Client: An isoleucine on a target helix sits under my nanobody's CDR2. The target is a SAM-dependent methyltransferase from a Marinilabiliales bacterium.

Target sequence: MSTHSSRENHWNKIYNTKDTTKVSWFQENPSIALELLGKFDIAKTSKIIDVGGGDSRLIDKLIELDYQDVTVLDISRSAINKSRIRLGDDAKKVEWLVVDAAKFKPSTKYDFWYDRAAFHFLTDDDEIDYYINNLNNNITKGGMLILATFSIEGPDQCSGLNIKQYSEKSLNEKLKKHFTKEECFYHDHITPSGGKQNFIYCCFRKK

Starting nanobody: EVQLVESGGGLVQAGGSLRLSCVASGIITDEDLMAWYRQPPGNERDWVATIWQDLTAYADSVKGRFTVSRDNAKNTLYLQMNSLEPEDTATYYCWDDEENIWGQGTLVTVSS

Predicted complex (target, then binder):
């Protein structure tokens, strides 16, 4: 009998039962993440974390581009194992963390913290506050935080779960004590089925 | 305390086939990521194949010739090796990710 949380069980079921190239959050080419790495001049030796990046193709590109210190965090062991299978021997180059972002206890600080569509599944204020506290304490001074969530114009659910939508203002209000907002922009993600999901991307620099 | 024991190695002529077994002393399931590695004489240990659930991946050098499988009822991981070449000569190891344990290895020698 499983002792896993409801959120963990949900995601493991999705990744165990679905073609992950068909899920709504799939990106064959994570061009925005790669563009931001270049824009903010993130060194190949920088300590990078991709939160919720389990079966994402971003890790494939980071390895290809010779980023040397990459962590992928996901609540779903199944999502992570799909990436490990896909990467073959290259999977040994990555630190894989199977943990709920709402319970993550970082052992180090990160220079680049990327979260696309994981943070917005946290709808409980205590979990949100915990995650924000991790951002405040575990991103290096001058380090970059990228949060990408459904915008106010985007969906209010994903994968049958509620999400919390954000605006530029609401993200800044949560982060302004320890972060300077560098840039926010909107982007429509086109799902594999052709649907449109409006995202807000906000880039913050740690004070 | 899970242990892994490989067997099935031996001397085989080029073009031949062997099937390696790796028996676990504890229960293995489809949720365990398991792999085969090999160490050619005088060289580093190289990845050969990985299995998780119904997904498999192979090193380029063995694709189309080797097949990894497992039988969870027997707590056994298999490596079917066909069309063997002298370059496949190595000690073959199985590995279990959950326990981070290695077997003791089984030697495969492919003669020309």
């Amino acid at each position: 009998m499983s002792t896993h949380s409801s959120r963990e069980n949900h995601w493991n079921k999705i990744y165990n039962t679905k073609d992950t190239t068909k899920v709504s959050w799939f990106q064959e080419n994570p061009s925005i993440a790669l563009e931001l790495l270049g824009k903010f001049d993130i060194a190949k030796t920088s300590k990078i974390i991709d939160v919720g990046g389990g079966d994402s193709r971003l890790i494939d590109k980071l390895i290809e581009l010779d980023y040397q210190d990459v962590t992928v965090l996901d609540i779903s062991r199944s999502a992570i194992n799909k990436s490990r299978i896909r990467l073959g021997d290259d999977a040994k180059k990555v630190e894989w963390l199977v943990v709920d972002a709402a319970k993550f206890k970082p052992s180090t600080k990160y220079d680049f913290w990327y979260d696309r569509a994981a943070f917005h599944f946290l709808t409980d204020d205590d979990e949100i506050d915990y995650y924000i506290n991790n951002l405040n304490n575990n991103i290096t001074k001058g380090g970059m935080l990228i949060l990408a969530t459904f915008s106010i114009e985007g969906p209010d659910q994903c994968s049958g779960l509620n999400i919390k939508q954000y605006s530029e203002k609401s993200l800044n209000e949560k982060l302004k004590k320890h972060f300077t907002k560098e840039e926010c922009f909107y982007h429509d993600h086109i799902t594999p089925s052709g649907g449109k999901q409006n995202f807000i991307y906000c880039c913050f620099r740690k004070k | 305390e899970v242990q892994l024991v490989e067997s099935g190695g031996g001397l085989v002529q080029a073009g031949g086939s062997l099937r390696l077994s790796c028996v676990a002393s504890g229960i293995i399931t489809d949720e365990d990521l398991m792999a085969w590695y090999r160490q050619p004489p005088g060289n580093e240990r190289d990845w050969v194949a990985t299995i998780w659930q119904d997904l498999t991946a192979y090193a380029d050098s063995v694709k189309g010739r080797f097949t990894v499988s497992r039988d969870n009822a027997k707590n056994t991981l298999y490596l079917q090796m066909n069309s063997l070449e002298p370059e496949d000569t190595a000690t073959y190891y199985c590995w279990d990710d959950e326990e981070n344990i290695w077997g003791q290895g089984t030697l495969v020698t492919v003669s020309s």

What surrounds that isoleucine?

Consultant: It is Ile85, numbering sequentially along each chain rather than by an antibody scheme. The binder's Thr50, Trp52, Leu55 and Ala57 gather around it, while CDR3 forms salt bridges with the target's Arg77 and Arg84. Every structure and binding verdict here is computed, not measured.

Client: Should I prioritize Trp52Leu+Leu55Val when choosing which binders to make?

Consultant: No, predicted binding falls sharply. Trp52 lies against the target's Ser78, Asn81, Lys82 and Ile85, and Leu55 also meets Ile85. With both shrunk, no reliable pose emerges, perhaps because too little of the helix is covered.

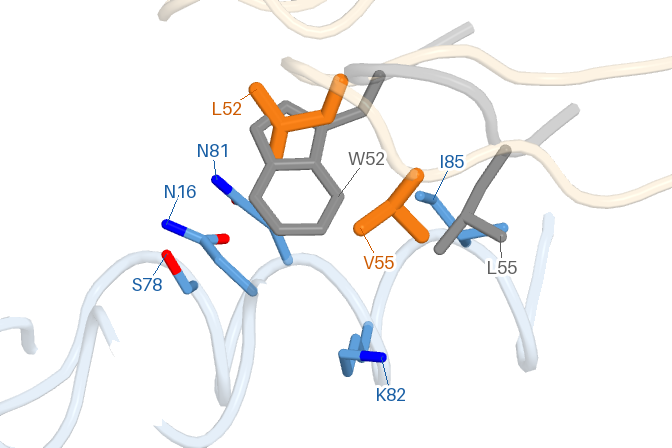
Trp52Leu+Leu55Val, with old side chains gray, new ones orange, and target residues, including Ser78 and Ile85, blue. Only one of the repeated predictions is pictured each time, with dashes for its possible hydrogen bonds; the discussion ignores those that don't recur across predictions.

Client: Tell me plainly whether Leu33Trp helps or harms binding.

Consultant: It harms predicted binding badly. Leu33, in CDR1, rests against the target's Asn81 and Arg84. Tryptophan leaves the binder without a convincing placement and may be too bulky there.

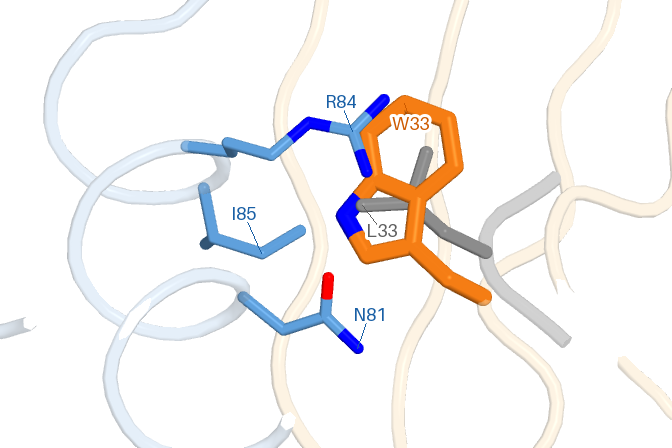
Leu33Trp beside target Asn81, Arg84 and Ile85.

Client: Does Trp52Val+Ala57Ile strengthen or weaken the complex?

Consultant: It greatly weakens the modelled complex. Both original residues touch target Ile85, and the variant has no dependable pose. Losing the ring or crowding position 57 could be responsible.

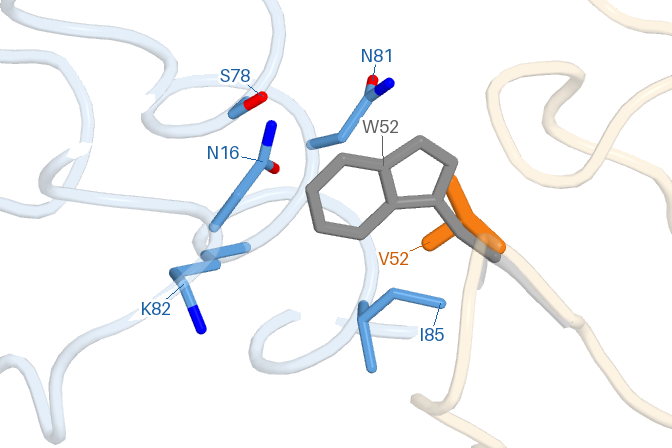
Trp52Val, overlaid on the earlier pose, near target Ser78, Lys82 and Ile85.

Client: Can you tell me whether Glu31Gln+Leu33Gln improves or worsens binding?

Consultant: It worsens predicted binding severely. In CDR1, Glu31 only grazes target Asn81, whereas Leu33 supplies nonpolar packing. I suspect the leucine is the greater loss, but the new pose is uncertain and the mutations come together.

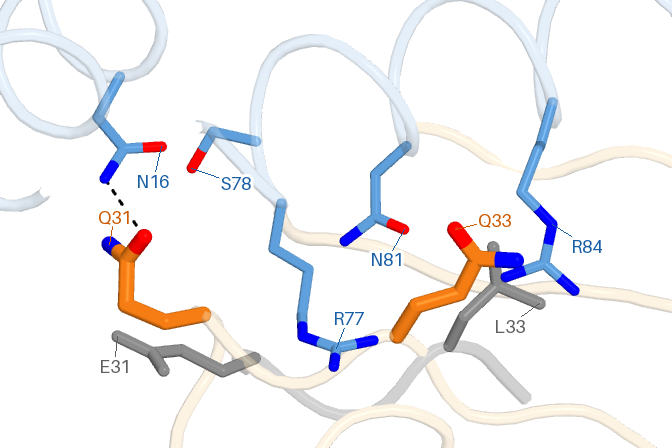
Glu31Gln+Leu33Gln with target Arg77, Asn81 and Arg84.

Client: Is Asp97Tyr worth synthesizing for tighter binding?

Consultant: Probably not; predicted binding looks unchanged. CDR3's Asp97 gives up its salt bridge with target Arg84, but tyrosine leans on that arginine and the binder's Glu98 now pairs with it, which may compensate.

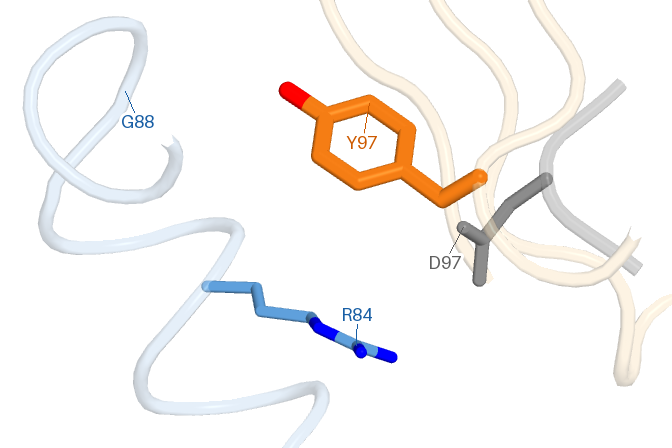
Asp97Tyr beside target Arg84 and Gly88.

Client: Would Ala57Gly bind better or worse than the running best?

Consultant: About the same, by prediction. Removing the methyl group nearly ends this position's contact with target Ile85, so that contact seems to contribute little. The starting design remains the running best.

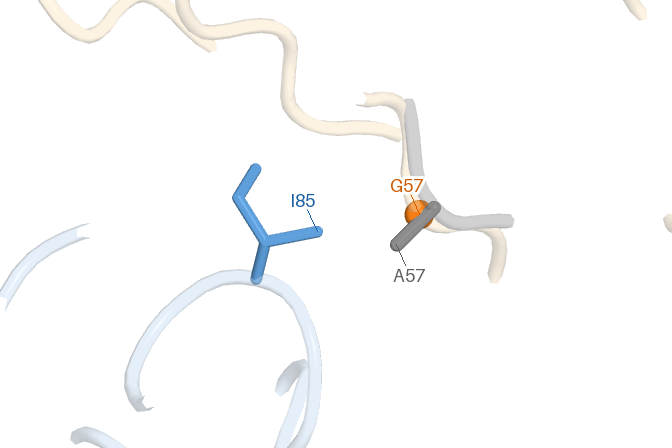
Ala57Gly beside target Ile85.

Client: Should I prioritize Leu33Phe+Trp52Tyr?

Consultant: Yes, predicted binding rises, and this becomes the running best. Phe33 retains the contacts with target Asn81 and Arg84 and also reaches Ile85. Tyr52 covers less helix than tryptophan, but stays against Asn81 and hydrogen bonds to Ser78. Either the added packing or the new bond could explain the gain.

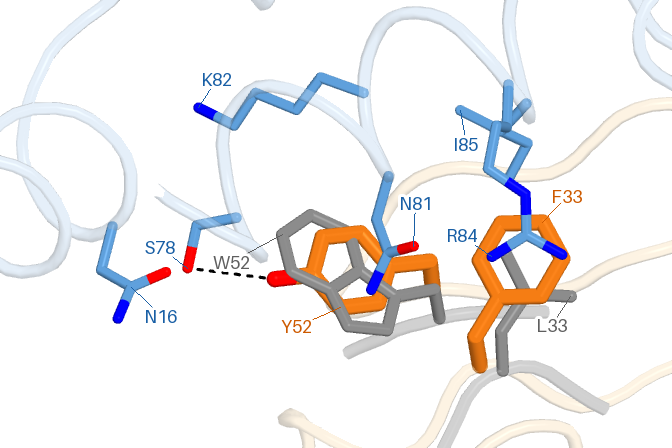
Leu33Phe+Trp52Tyr with target Ser78, Asn81, Arg84 and Ile85.

Client: Plainly, does Tyr52Arg help or harm?

Consultant: It does great harm to computed binding. The ring that meets target Ser78 and Asn81 is gone, and no credible pose remains. A flexible positive side chain probably suits this arginine- and lysine-rich helix poorly.

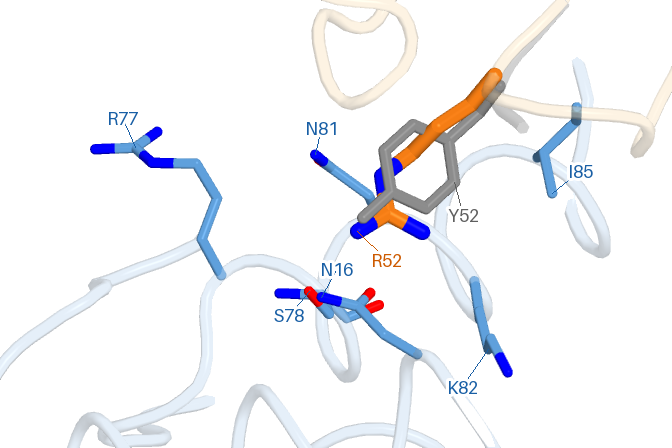
Tyr52Arg, overlaid on the earlier pose, near target Arg77, Ser78 and Lys82.

Client: Does Phe33Glu+Tyr52Asn strengthen or weaken the complex?

Consultant: It weakens the predicted complex drastically. Both rings lying against target Asn81 give way to smaller polar groups, and the binder cannot be placed reliably. Lost packing is a plausible cause.

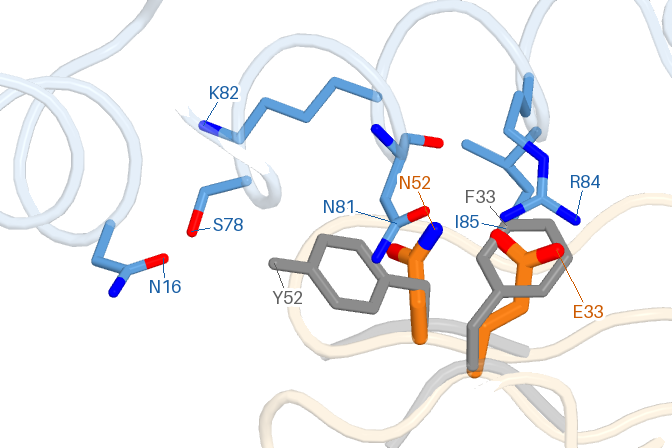
Phe33Glu+Tyr52Asn, overlaid on the earlier pose, near target Asn81, Arg84 and Ile85.

Client: Does Leu55Ile improve or worsen binding?

Consultant: It worsens predicted binding. Both isomers touch target Ile85, so the contacts don't explain the drop. Branching nearer the backbone may fit less comfortably.

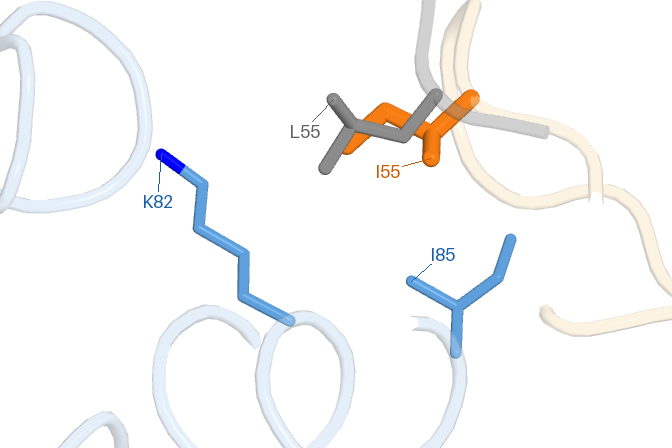
Leu55Ile beside target Lys82 and Ile85.

Client: Is Phe33His+Tyr52Gly worth making?

Consultant: No, it is expected to bind far worse. Glycine removes the side chain bonding to target Ser78, and histidine offers Ile85 a more polar ring. Either could matter, and there is no trustworthy pose to inspect.

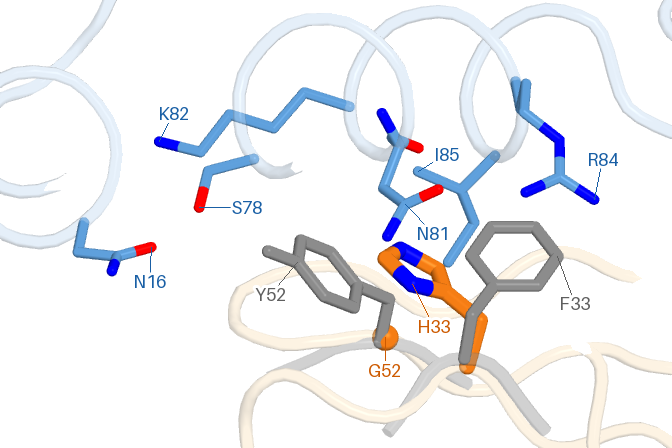
Phe33His+Tyr52Gly, overlaid on the earlier pose, near target Ser78, Asn81 and Ile85.

Client: Would Asp97Pro bind better or worse than the running best?

Consultant: Worse, by prediction. Proline cannot keep the salt bridge to target Arg84, and the pose becomes uncertain. Since tyrosine is tolerated here in an earlier round, proline's constraint on the loop may matter more than the lost charge.

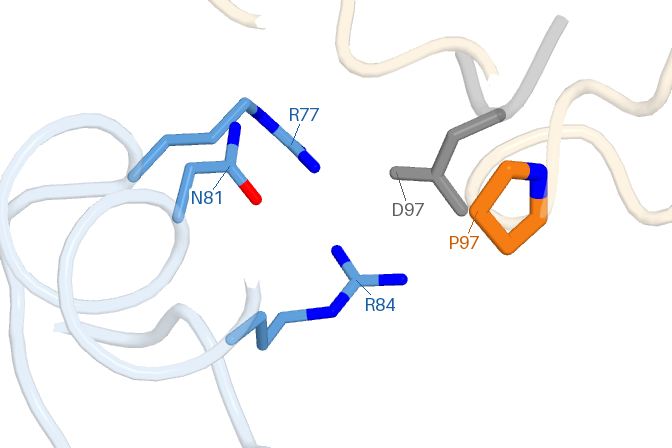
Asp97Pro with target Arg77, Asn81 and Arg84.

Client: Should Tyr52Phe+Ala57Ser be a priority?

Consultant: No particular reason; computed binding is about unchanged, so neither mutation is kept. Phe52 loses the hydrogen bond but lies against target Ser78, Asn81 and Lys82. Ser57 touches Ile85 and hydrogen bonds to its backbone. The tyrosine hydroxyl may be dispensable, or serine may offset its loss.

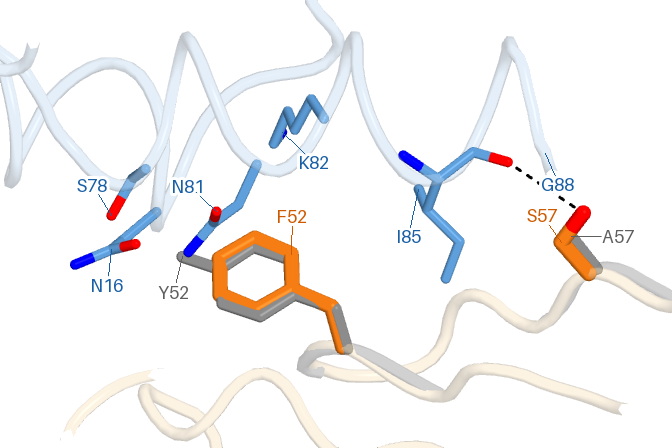
Tyr52Phe+Ala57Ser with target Ser78, Lys82 and Ile85.

Client: Tell me whether Glu31Asp+Glu98Tyr helps or harms.

Consultant: It helps predicted binding, and both mutations join the running best. Beforehand, Glu31 hydrogen bonds to target Asn16 and Glu98 pairs with Arg77. Afterwards, Asp31 merely brushes Asn81 and Tyr98 has no consistent partner. The contacts don't account for this gain.

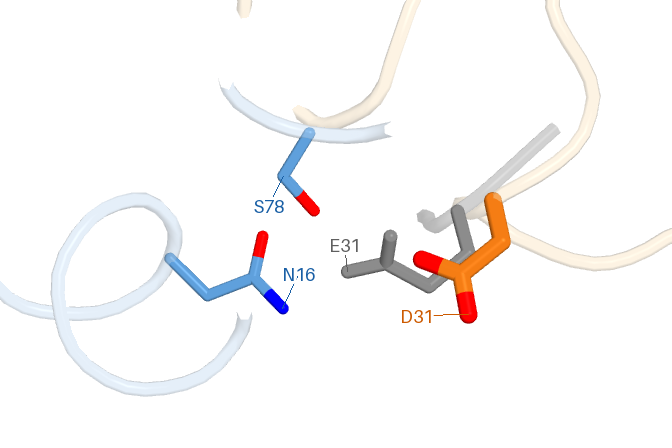
Glu31Asp with target Asn16 and Ser78.

Client: Does Tyr52Asn+Trp95Glu strengthen or weaken the complex?

Consultant: It weakens the modelled complex greatly, leaving no clear pose. Asparagine removes the ring against target Asn81. Trp95, in CDR3, hardly reaches Arg84, though it might support the binder's own loop.

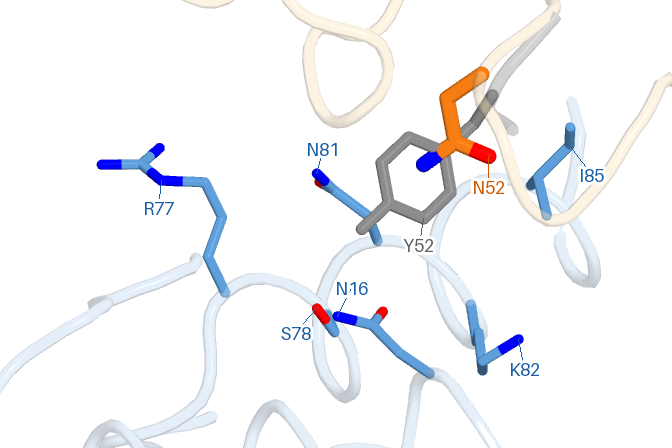
Tyr52Asn, overlaid on the earlier pose, near target Ser78 and Asn81.

Client: Can you say whether Thr50Leu+Leu55Pro improves or worsens binding?

Consultant: It worsens predicted binding by a wide margin. Both positions still meet target Ile85, and Leu50 adds Gly88. The binder's Asp31 gains a hydrogen bond to Ser78, while its Tyr52 bonds to Asn16 and touches Lys82. Those additions don't explain the loss; leucine's bulk or proline's rigidity may strain CDR2.

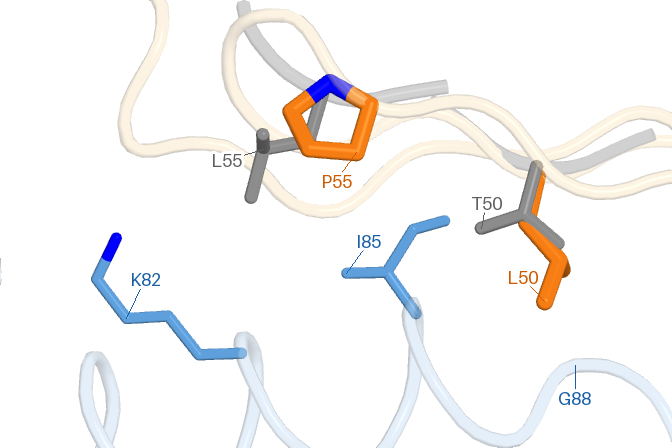
Thr50Leu+Leu55Pro with target Lys82, Ile85 and Gly88.

Client: Is Ala57Lys worth synthesizing?

Consultant: Likely yes; predicted binding improves, and the mutation is kept. In the running best, Ala57 only skims target Ile85. Lysine lies along Ile85 and Gly88 and hydrogen bonds to the backbone of Arg86. Its length probably lets the nonpolar stem pack while the amino tip reaches a partner.

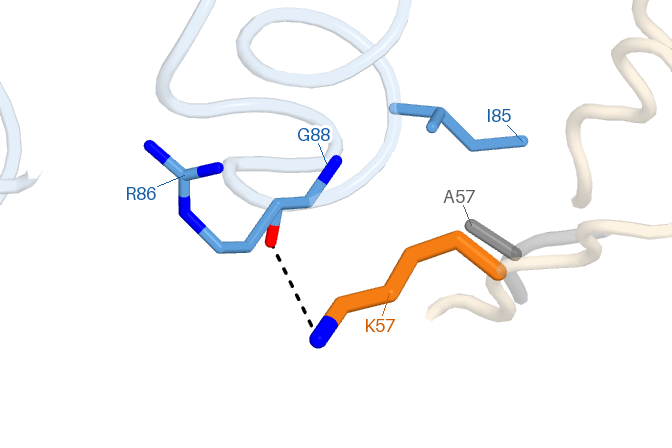
Ala57Lys beside target Ile85, Arg86 and Gly88.

Client: Which design is best overall?

Consultant: The one carrying Glu31Asp+Leu33Phe+Trp52Tyr+Ala57Lys+Glu98Tyr. It is predicted to bind far better than the start, with moderate confidence in its interface.

Its sequence: EVQLVESGGGLVQAGGSLRLSCVASGIITDDDFMAWYRQPPGNERDWVATIYQDLTKYADSVKGRFTVSRDNAKNTLYLQMNSLEPEDTATYYCWDDYENIWGQGTLVTVSS

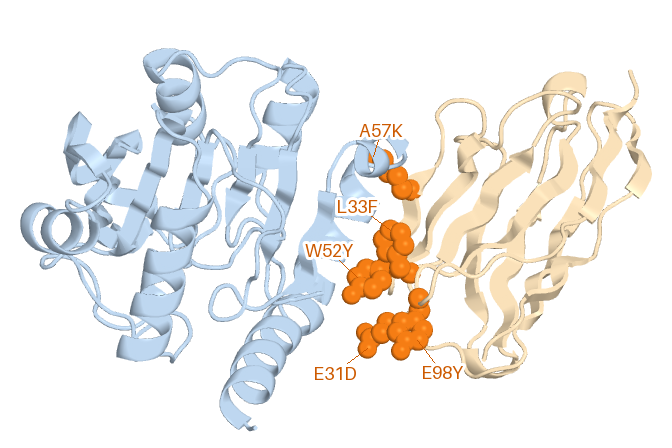
The final complex, with the target pale blue, the binder pale orange, and side chains differing from the start as orange spheres.

Client: So what does this target want from a binder?

Consultant: The predictions favor close packing along the target helix from Ser78 to Ile85. On the binder, that means Phe33 together with an aromatic ring at 52, with Thr50 and Leu55 against Ile85, and a long lysine at 57 reaching the target backbone.

Around that core, framework Trp47 covers target Gly88 and Asp89, Gln53 hydrogen bonds to target Asn16, and Asp97 pairs with target Arg84. That aspartate looks replaceable by tyrosine, at least while Glu98 is present. Asp31 and Tyr98 are favored as a pair, for unclear reasons.

The predictions argue against tryptophan at 33, arginine at 52, isoleucine at 55 and proline at 97. They also disfavor Thr50Leu+Leu55Pro and every combination tried that makes position 33 polar or removes the ring at 52.